Side-chain edits in a nanobody directed at a Bacillota DUF1801 protein

The target is a DUF1801 domain-containing protein from Bacillota: MKKNEQNVHTYIQSFPAHVQVKLQKLREIIKQCDPDVEEKIAWGVPTFYDHGYLLQIAAYQTYIGFYTNPEALQHFEKRLAPYKTNHKNTTHLPLDVDIDETLIKDMVTYCVQMNRKKSK

The starting binder is a 123-residue nanobody (VHH): DVQLVESGGGLVQPGGSLRLSCAASGRTFSIYGMGWFRQAPGKEREFIGAIFVGEGDTYYALSEKGRFTISRDNSKNTLYLQMNSLRPEDTAVYYCAALAWLSRGSGDLYDYWGQGTLVTVSS

Folding the sequences together gives this model.
């Protein structure tokens, strides 16, 4: 039996259908906010780059971990109040709650702007 | 900075078991992920598994074939790799790694790597 290639598509396909839907939605939002983003598997999870690390996502039993730089999490702290966070770089997106697309778009856009500003 | 030191490598017979340890020191509060990688001679470095150490101490173990288990002792900042049913193809240098951010003005994410520990599986 041939081993599957490790990429974002095959990562998503390794989960149950309800998890795949949420992972795919997040992936689509990230690409919409940053059409130039590079996506790959790093550390076994979908990892996104634009002028350095942009963010990572990882599926767990009851949530998706949404990992950003600490400045983004701090900037959005009030809007993230409904979510469990480590108050540093990690937001838990529960699998049983619809993705707040506007919030995610705003966070990703912020991260892209920060990365591109720093790279100058 | 974060420093990582692996230990526990050595020579083991096929079918045997070995437990690797990785001690983290320095700016360990900035670590949000720790993991194991390996590199066999002439091959690219391979991801084994990781624990993302945010809230809840959830781990993301390597699920390939179920032979390896990753665990962490948060009180000691130590990551473990339990390897069972070892095979000659598991022979490699095993690296501990950490994902951490720099707090000095940027918050950029960085990879930190240990020097590696050699595991040889040979009859």
């Amino acid at each position: 039996m041939k081993k599957n290639e490790q990429n974002v598509h095959t990562y998503i396909q390794s989960f149950p259908a309800h998890v795949q839907v949420k992972l795919q939605k997040l992936r689509e939002i990230i690409k919409q906010c940053d059409p130039d983003v590079e996506e790959k598997i790093a550390w076994g999870v979908p990892t996104f780059y634009d002028h350095g690390y942009l963010l990572q996502i990882a599926a767990y039993q009851t949530y998706i971990g949404f990992y950003t730089n600490p400045e983004a999490l701090q900037h959005f702290e009030k809007r993230l109040a409904p979510y469990k966070t480590n108050h540093k770089n990690t937001t838990h997106l529960p699998l049983d709650v619809d993705i707040d697309e506007t919030l995610i778009k705003d966070m990703v856009t912020y991260c892209v702007q920060m990365n591109r500003k720093k790279s100058k | 900075d974060v420093q990582l030191v692996e230990s526990g490598g050595g020579l083991v017979q096929p079918g045997g078991s070995l437990r690797l340890s990785c001690a983290a020191s320095g700016r360990t509060f900035s670590i949000y992920g720790m993991g194991w990688f390996r590199q066999a001679p002439g091959k690219e470095r391979e991801f084994i598994g990781a624990i993302f150490v945010g809230e809840g101490d959830t781990y993301y173990a390597l699920s390939e074939k179920g032979r390896f288990t990753i665990s962490r002792d948060n009180s000691k900042n130590t990551l473990y790799l339990q390897m069972n049913s070892l095979r000659p193809e598991d022979t490699a240098v095993y690296y501990c790694a950490a994902l951490a951010w720099l707090s000095r003005g940027s918050g950029d994410l960085y990879d930190y790597w240990g020097q590696g520990t050699l595991v040889t599986v040979s009859s």

In the starting complex, target Trp43 lies against the binder's framework residues Phe37 and Phe47, Ala50 of CDR2, and Ala97 and Leu99 of CDR3. CDR1 and CDR2 meet target Tyr67, while CDR3 reaches target Tyr53 and Lys118. Numbering is sequential along each chain and follows no antibody scheme.

All structures and binding outcomes here are computed predictions, not measurements. Each candidate is made from, and compared with, the best design so far, called the parent.

Candidate 1 changes glutamate 55 to threonine in CDR2, where the glutamate rests against target Lys84. This variant is predicted to bind far worse. It yields no reliable pose, so contacts cannot explain the loss, and the parent stays.

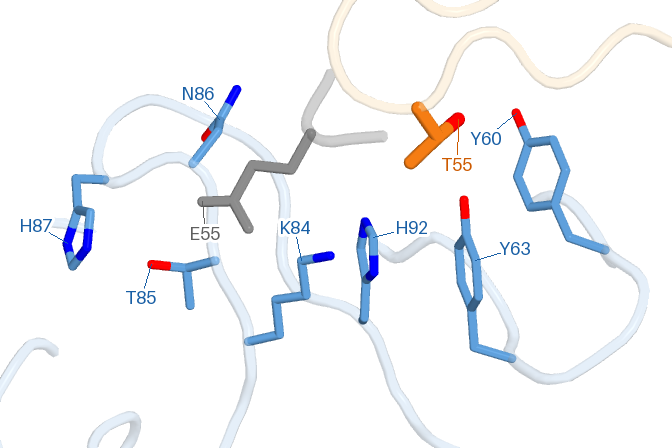
Glutamate 55 to threonine, overlaid on the parent's pose near target Tyr63, Lys84 and His92, with the old side chain gray, the new one orange and target residues blue. In every panel, a dashed line is a polar contact in that particular model; only those that persist from model to model count as bonds in the text.

Candidate 2 combines glycine 35 to aspartate in CDR1 with serine 106 to aspartate in CDR3. Gly35 grazes target Trp43, and the Ser106 backbone hydrogen-bonds to target Lys118. Following these edits, predicted binding is severely impaired, and both are dropped. No dependable structure emerges. Burying a charge near Trp43 could be costly, but neither edit is tested alone.

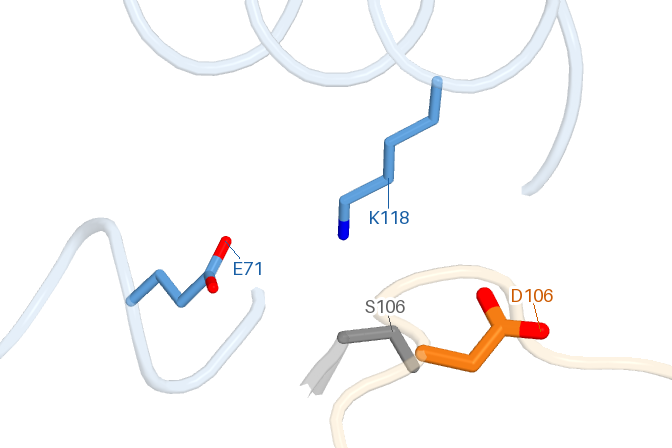
Serine 106 to aspartate, with target Glu71 and Lys118.

Candidate 3 changes glycine 107 to serine, at a CDR3 position that lightly touches target Asn69, Pro70 and Lys118. The computed verdict is detrimental, and the parent stands. Serine meets Asn69 and hydrogen-bonds to target Asn115 and Lys118, but binder Ser106 loses its bond to Lys118 and binder Trp101 leaves target Asn89. The new bonds may not repay the disturbance to the loop.

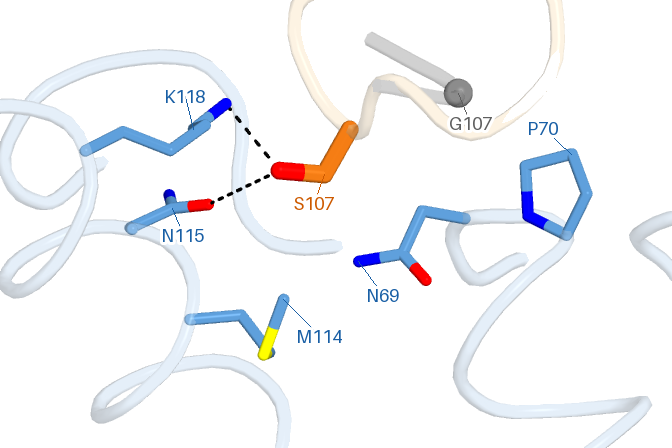
Glycine 107 to serine, with target Asn69, Asn115 and Lys118.

Candidate 4 pairs phenylalanine 52 to tyrosine in CDR2 with aspartate 111 to tryptophan in CDR3. Phe52 lies against target Val45 and Tyr67, while Asp111 touches and hydrogen-bonds to target Tyr53. The result is much poorer predicted binding, and neither edit is kept. Both add bulk, but without a trustworthy pose the cause remains open.

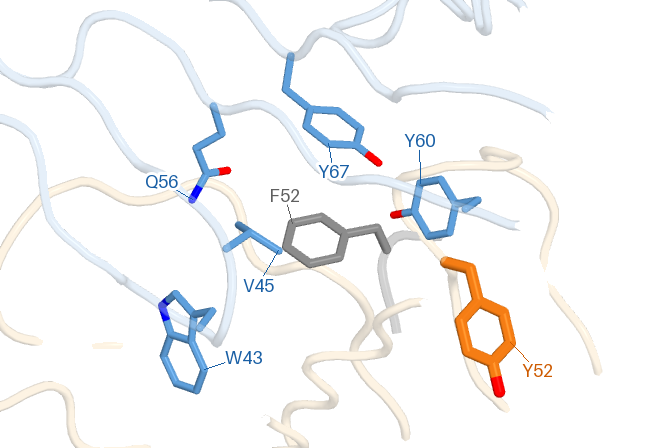
Phenylalanine 52 to tyrosine, with target Val45, Gln56 and Tyr67.

Candidate 5 changes leucine 99 to tyrosine in CDR3, where leucine contacts target Trp43 and Tyr53. The edit greatly weakens predicted affinity and is discarded. The binder cannot be placed with confidence; possibly a rigid phenol ring fits poorly beside these two aromatics.

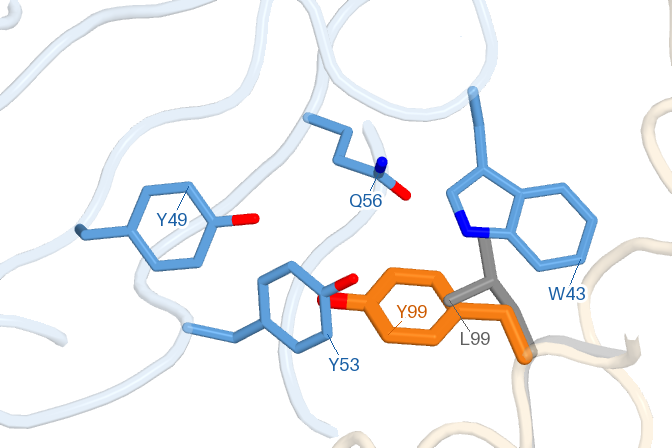
Leucine 99 to tyrosine, overlaid on the parent's pose near target Trp43 and Tyr53.

Candidate 6 joins glycine 33 to isoleucine in CDR1 with leucine 99 to glycine. Gly33 just reaches target Trp43, whereas Leu99 sits against both Trp43 and target Tyr53. With these edits, the complex is expected to be far less stable, so the parent remains. There is no credible pose. Removing the leucine side chain plausibly costs hydrophobic packing, though this pair alone cannot assign blame.

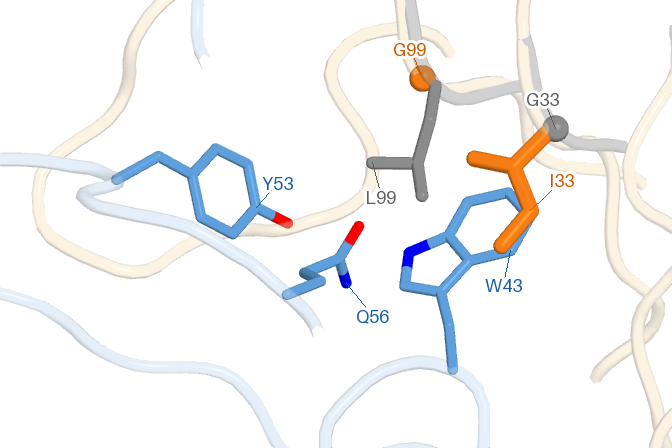
Leucine 99 to glycine and glycine 33 to isoleucine, overlaid on the parent's pose near target Trp43, Tyr53 and Gln56.

Candidate 7 combines threonine 58 to alanine in CDR2 with glycine 107 to threonine. Thr58 contacts target Tyr60, and Gly107 skims target Asn69, Pro70 and Lys118. This variant is predicted to bind better and becomes the parent. Ala58 has no persistent target contact, and Thr107 settles against Asn69. Binder Glu55 gains target Tyr60 and Tyr63, binder Tyr32 trades target Gln56 and Tyr67 for Pro70, and binder Trp101 leaves target Asn89. The gain may reflect this wider rearrangement and cannot be credited to either edit.

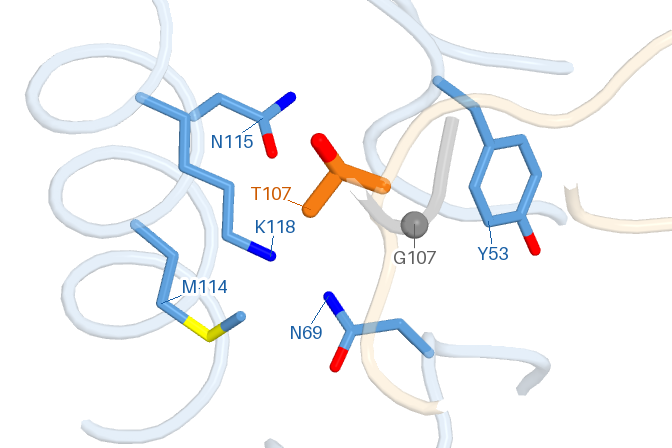
Glycine 107 to threonine, with the earlier binder overlaid on the candidate's pose near target Asn69, Asn115 and Lys118.

Candidate 8 changes aspartate 111 to tyrosine. In the current parent, this aspartate only brushes target Trp43. Following the edit, the modelled complex shows impaired binding, and aspartate is retained. The tyrosine does pack against Trp43, so the contacts leave the decline unexplained.

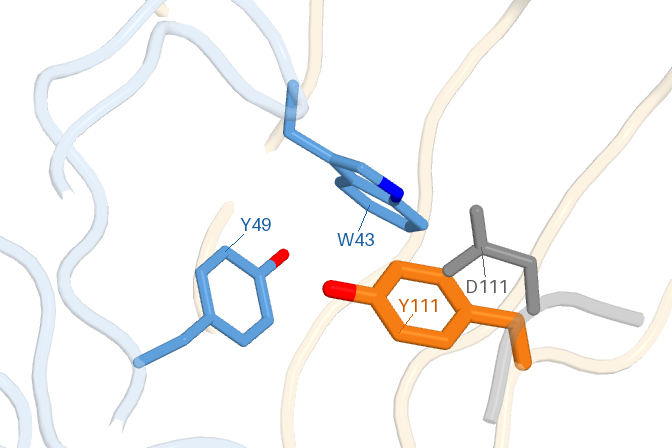
Aspartate 111 to tyrosine, with target Trp43 and Tyr49.

Candidate 9 carries two CDR2 edits, alanine 50 to methionine and valine 53 to histidine. Ala50 abuts target Trp43, and Val53 has marginal contact with target Asn86 and Asn89. The computed verdict is strongly detrimental, and both are dropped. Met50 still meets Trp43, His53 makes a backbone hydrogen bond to Asn86, and binder Tyr59 gains target Tyr60. Methionine may crowd the tryptophan, but its effect is not isolated.

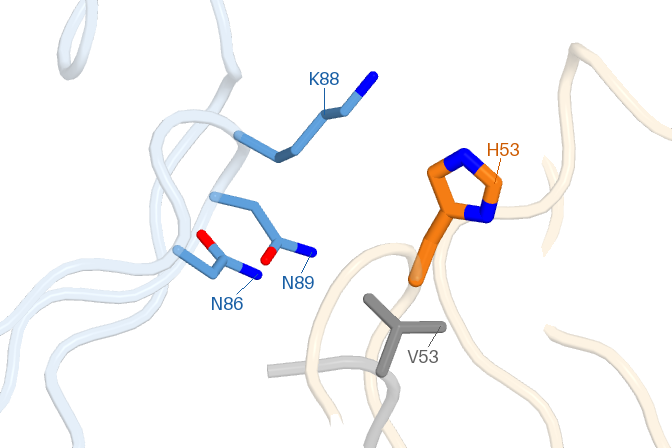
Valine 53 to histidine, with target Asn86, Lys88 and Asn89.

Candidate 10 makes two CDR3 edits, alanine 97 to arginine and threonine 107 to leucine. The old residues contact target Trp43 and Asn69, respectively. The net result is poorer predicted binding, and the parent stays. Leu107 touches target Asn69, Met114 and Lys118, while Arg97 meets Trp43 and binder Phe37 loses it. The long, charged arginine may disrupt the pocket, although leucine could also contribute.

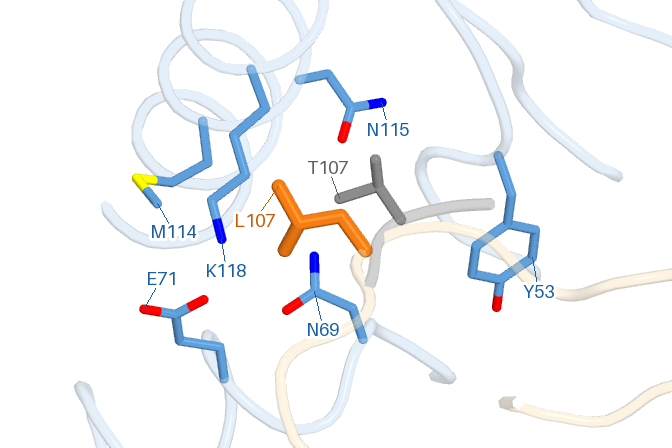
Threonine 107 to leucine, with target Asn69, Met114 and Lys118.

Candidate 11 pairs tyrosine 59 to methionine in CDR2 with alanine 97 to leucine. Tyr59 hydrogen-bonds to the backbone of target Trp43 and lies against target Val45; Ala97 touches Trp43. The pair sharply weakens predicted affinity and is set aside. Met59 contacts target Val45 and Tyr60 but lacks the bonding hydroxyl, and Leu97 still meets Trp43. The missing bond, the added bulk or both could be responsible.

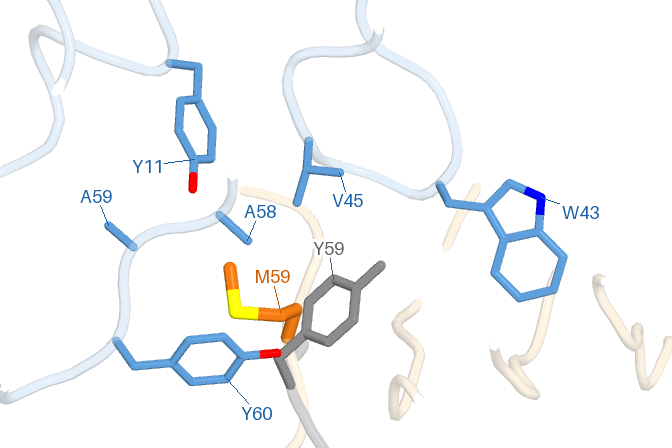
Tyrosine 59 to methionine, with target Trp43, Val45 and Tyr60.

Candidate 12 changes glycine 33 to isoleucine on its own, where glycine scarcely reaches target Trp43. With this edit, the complex is expected to be more stable, and the candidate becomes the parent. Ile33 packs against Trp43, and binder Tyr32 leaves target Pro70 to regain target Tyr67 and its hydrogen bond to target Gln56. Isoleucine probably fills a gap beside the indole ring. This points to the loss of Leu99 as the problem in candidate 6, although the parents differ.

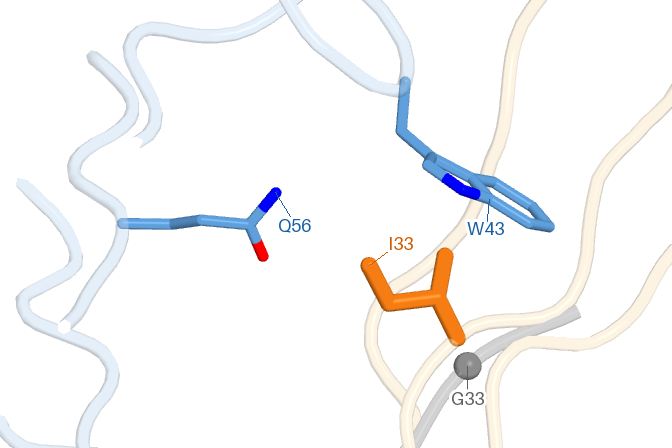
Glycine 33 to isoleucine, with target Trp43 and Gln56.

Candidate 13 changes glutamate 55 to leucine. The glutamate now touches target Tyr60, Tyr63, Tyr67 and His92, hydrogen-bonding to all but Tyr60. This variant is predicted to bind better and is carried forward. Leu55 lies against target Lys84, Thr85, Asn86, Thr90 and His92, while binder Asp57 takes over the bonds to Tyr63 and Tyr67. Leucine seems to add packing while a neighbouring carboxylate satisfies the tyrosine hydroxyls. The shorter, β-branched threonine, tried in an earlier parent, may be unable to pack this way.

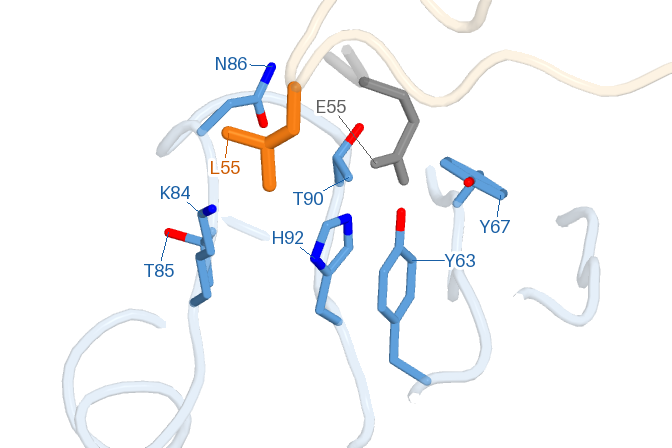
Glutamate 55 to leucine, with target Tyr63, Tyr67, Lys84, Thr90 and His92.

Candidate 14 changes tyrosine 32 to asparagine in CDR1. The tyrosine hydrogen-bonds to target Tyr53 and Gln56 and rests against target Tyr53, Tyr67 and Asn89. Following the edit, predicted binding is impaired, and tyrosine stays. Asn32 offers only a hydrogen bond to Asn89, while binder Thr107 gains a backbone bond with Tyr53 and loses target Lys118. Asparagine is probably too short to span the surface that the ring covers.

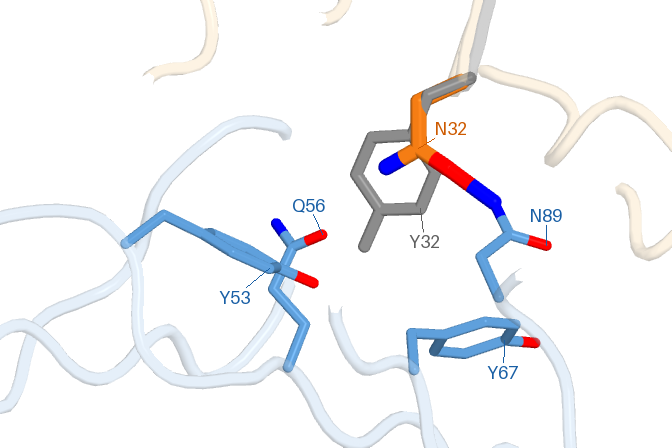
Tyrosine 32 to asparagine, with target Tyr53, Gln56, Tyr67 and Asn89.

Candidate 15 changes glycine 54 to serine in CDR2, where glycine grazes target Asn86 and Thr90. The computed verdict is strongly detrimental, and glycine is kept. Serine meets Asn86 and binder Tyr59 gains target Tyr60, but binder Asp57 loses its packing with target Tyr63 and His92 and its bond to target Tyr67. The loop may need glycine's small size or backbone freedom to position Asp57.

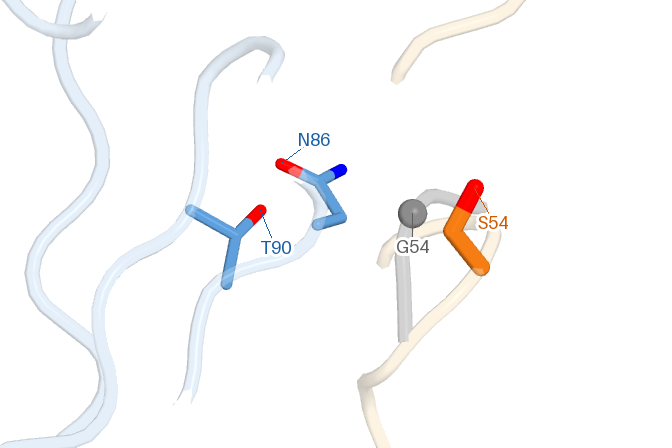
Glycine 54 to serine, with target Asn86 and Thr90.

Candidate 16 changes phenylalanine 52 to leucine, removing a ring that now contacts target Gln56 and Tyr67. The result is much poorer predicted binding, and the parent stands. Leu52 touches target Tyr67 and Thr90, and binder Tyr59 gains target Tyr60. However, binder Tyr32 loses target Tyr53, and binder Asp57 loses its bond to Tyr67. The flat ring likely helps hold these neighbouring contacts in register.

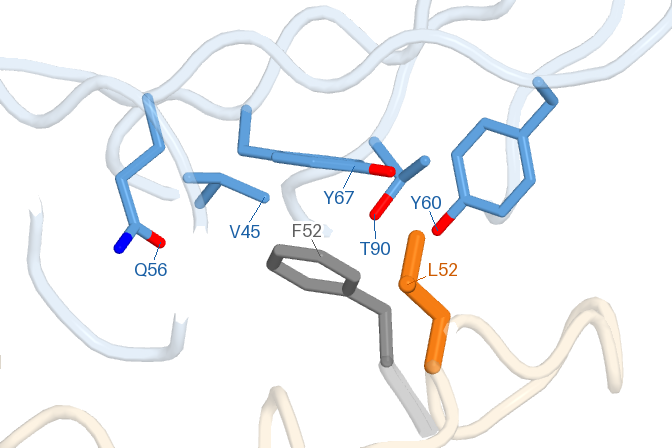
Phenylalanine 52 to leucine, with target Gln56, Tyr67 and Thr90.

The best design overall is candidate 13, which is predicted to bind far better than the starting nanobody. It carries glycine 33 to isoleucine, glutamate 55 to leucine, threonine 58 to alanine and glycine 107 to threonine.

Its sequence is: DVQLVESGGGLVQPGGSLRLSCAASGRTFSIYIMGWFRQAPGKEREFIGAIFVGLGDAYYALSEKGRFTISRDNSKNTLYLQMNSLRPEDTAVYYCAALAWLSRGSTDLYDYWGQGTLVTVSS

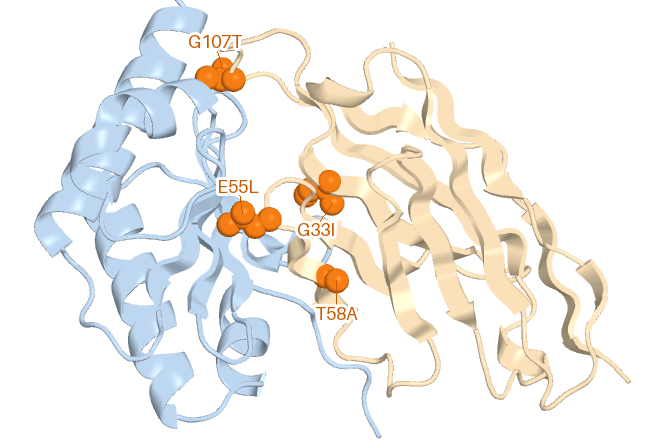
The whole final complex, with the target pale blue, the binder pale orange and the side chains that differ from the start as orange spheres.

The predictions favor a binder that encloses target Trp43 in a nonpolar pocket, built here from Ile33, Phe37, Phe47, Leu99 and the small Ala50 and Ala97, with binder Tyr59 bonding to the tryptophan's backbone. Around target Gln56 and Tyr67, they favor the aromatic rings of binder Tyr32 and Phe52. In CDR2, they favor glycine at 54, a hydrophobic leucine at 55, and Asp57 placed to bond with target Tyr63, Tyr67 and His92. In CDR3, Trp101 and Leu109 cover target Tyr53, and Thr107 lies against target Asn69 and Lys118, though that threonine is supported only together with Ala58.

On the binder, the predictions argue against asparagine at 32, leucine at 52, serine at 54 or 107, threonine at 55, and tyrosine at 99 or 111. Paired edits suggest, less firmly, avoiding charge or extra bulk at 35, 50 and 97, and glycine at 99. Overall, they favor filling open space with nonpolar side chains while preserving the surrounding packing and hydrogen bonds, since a new contact alone does not ensure better predicted binding.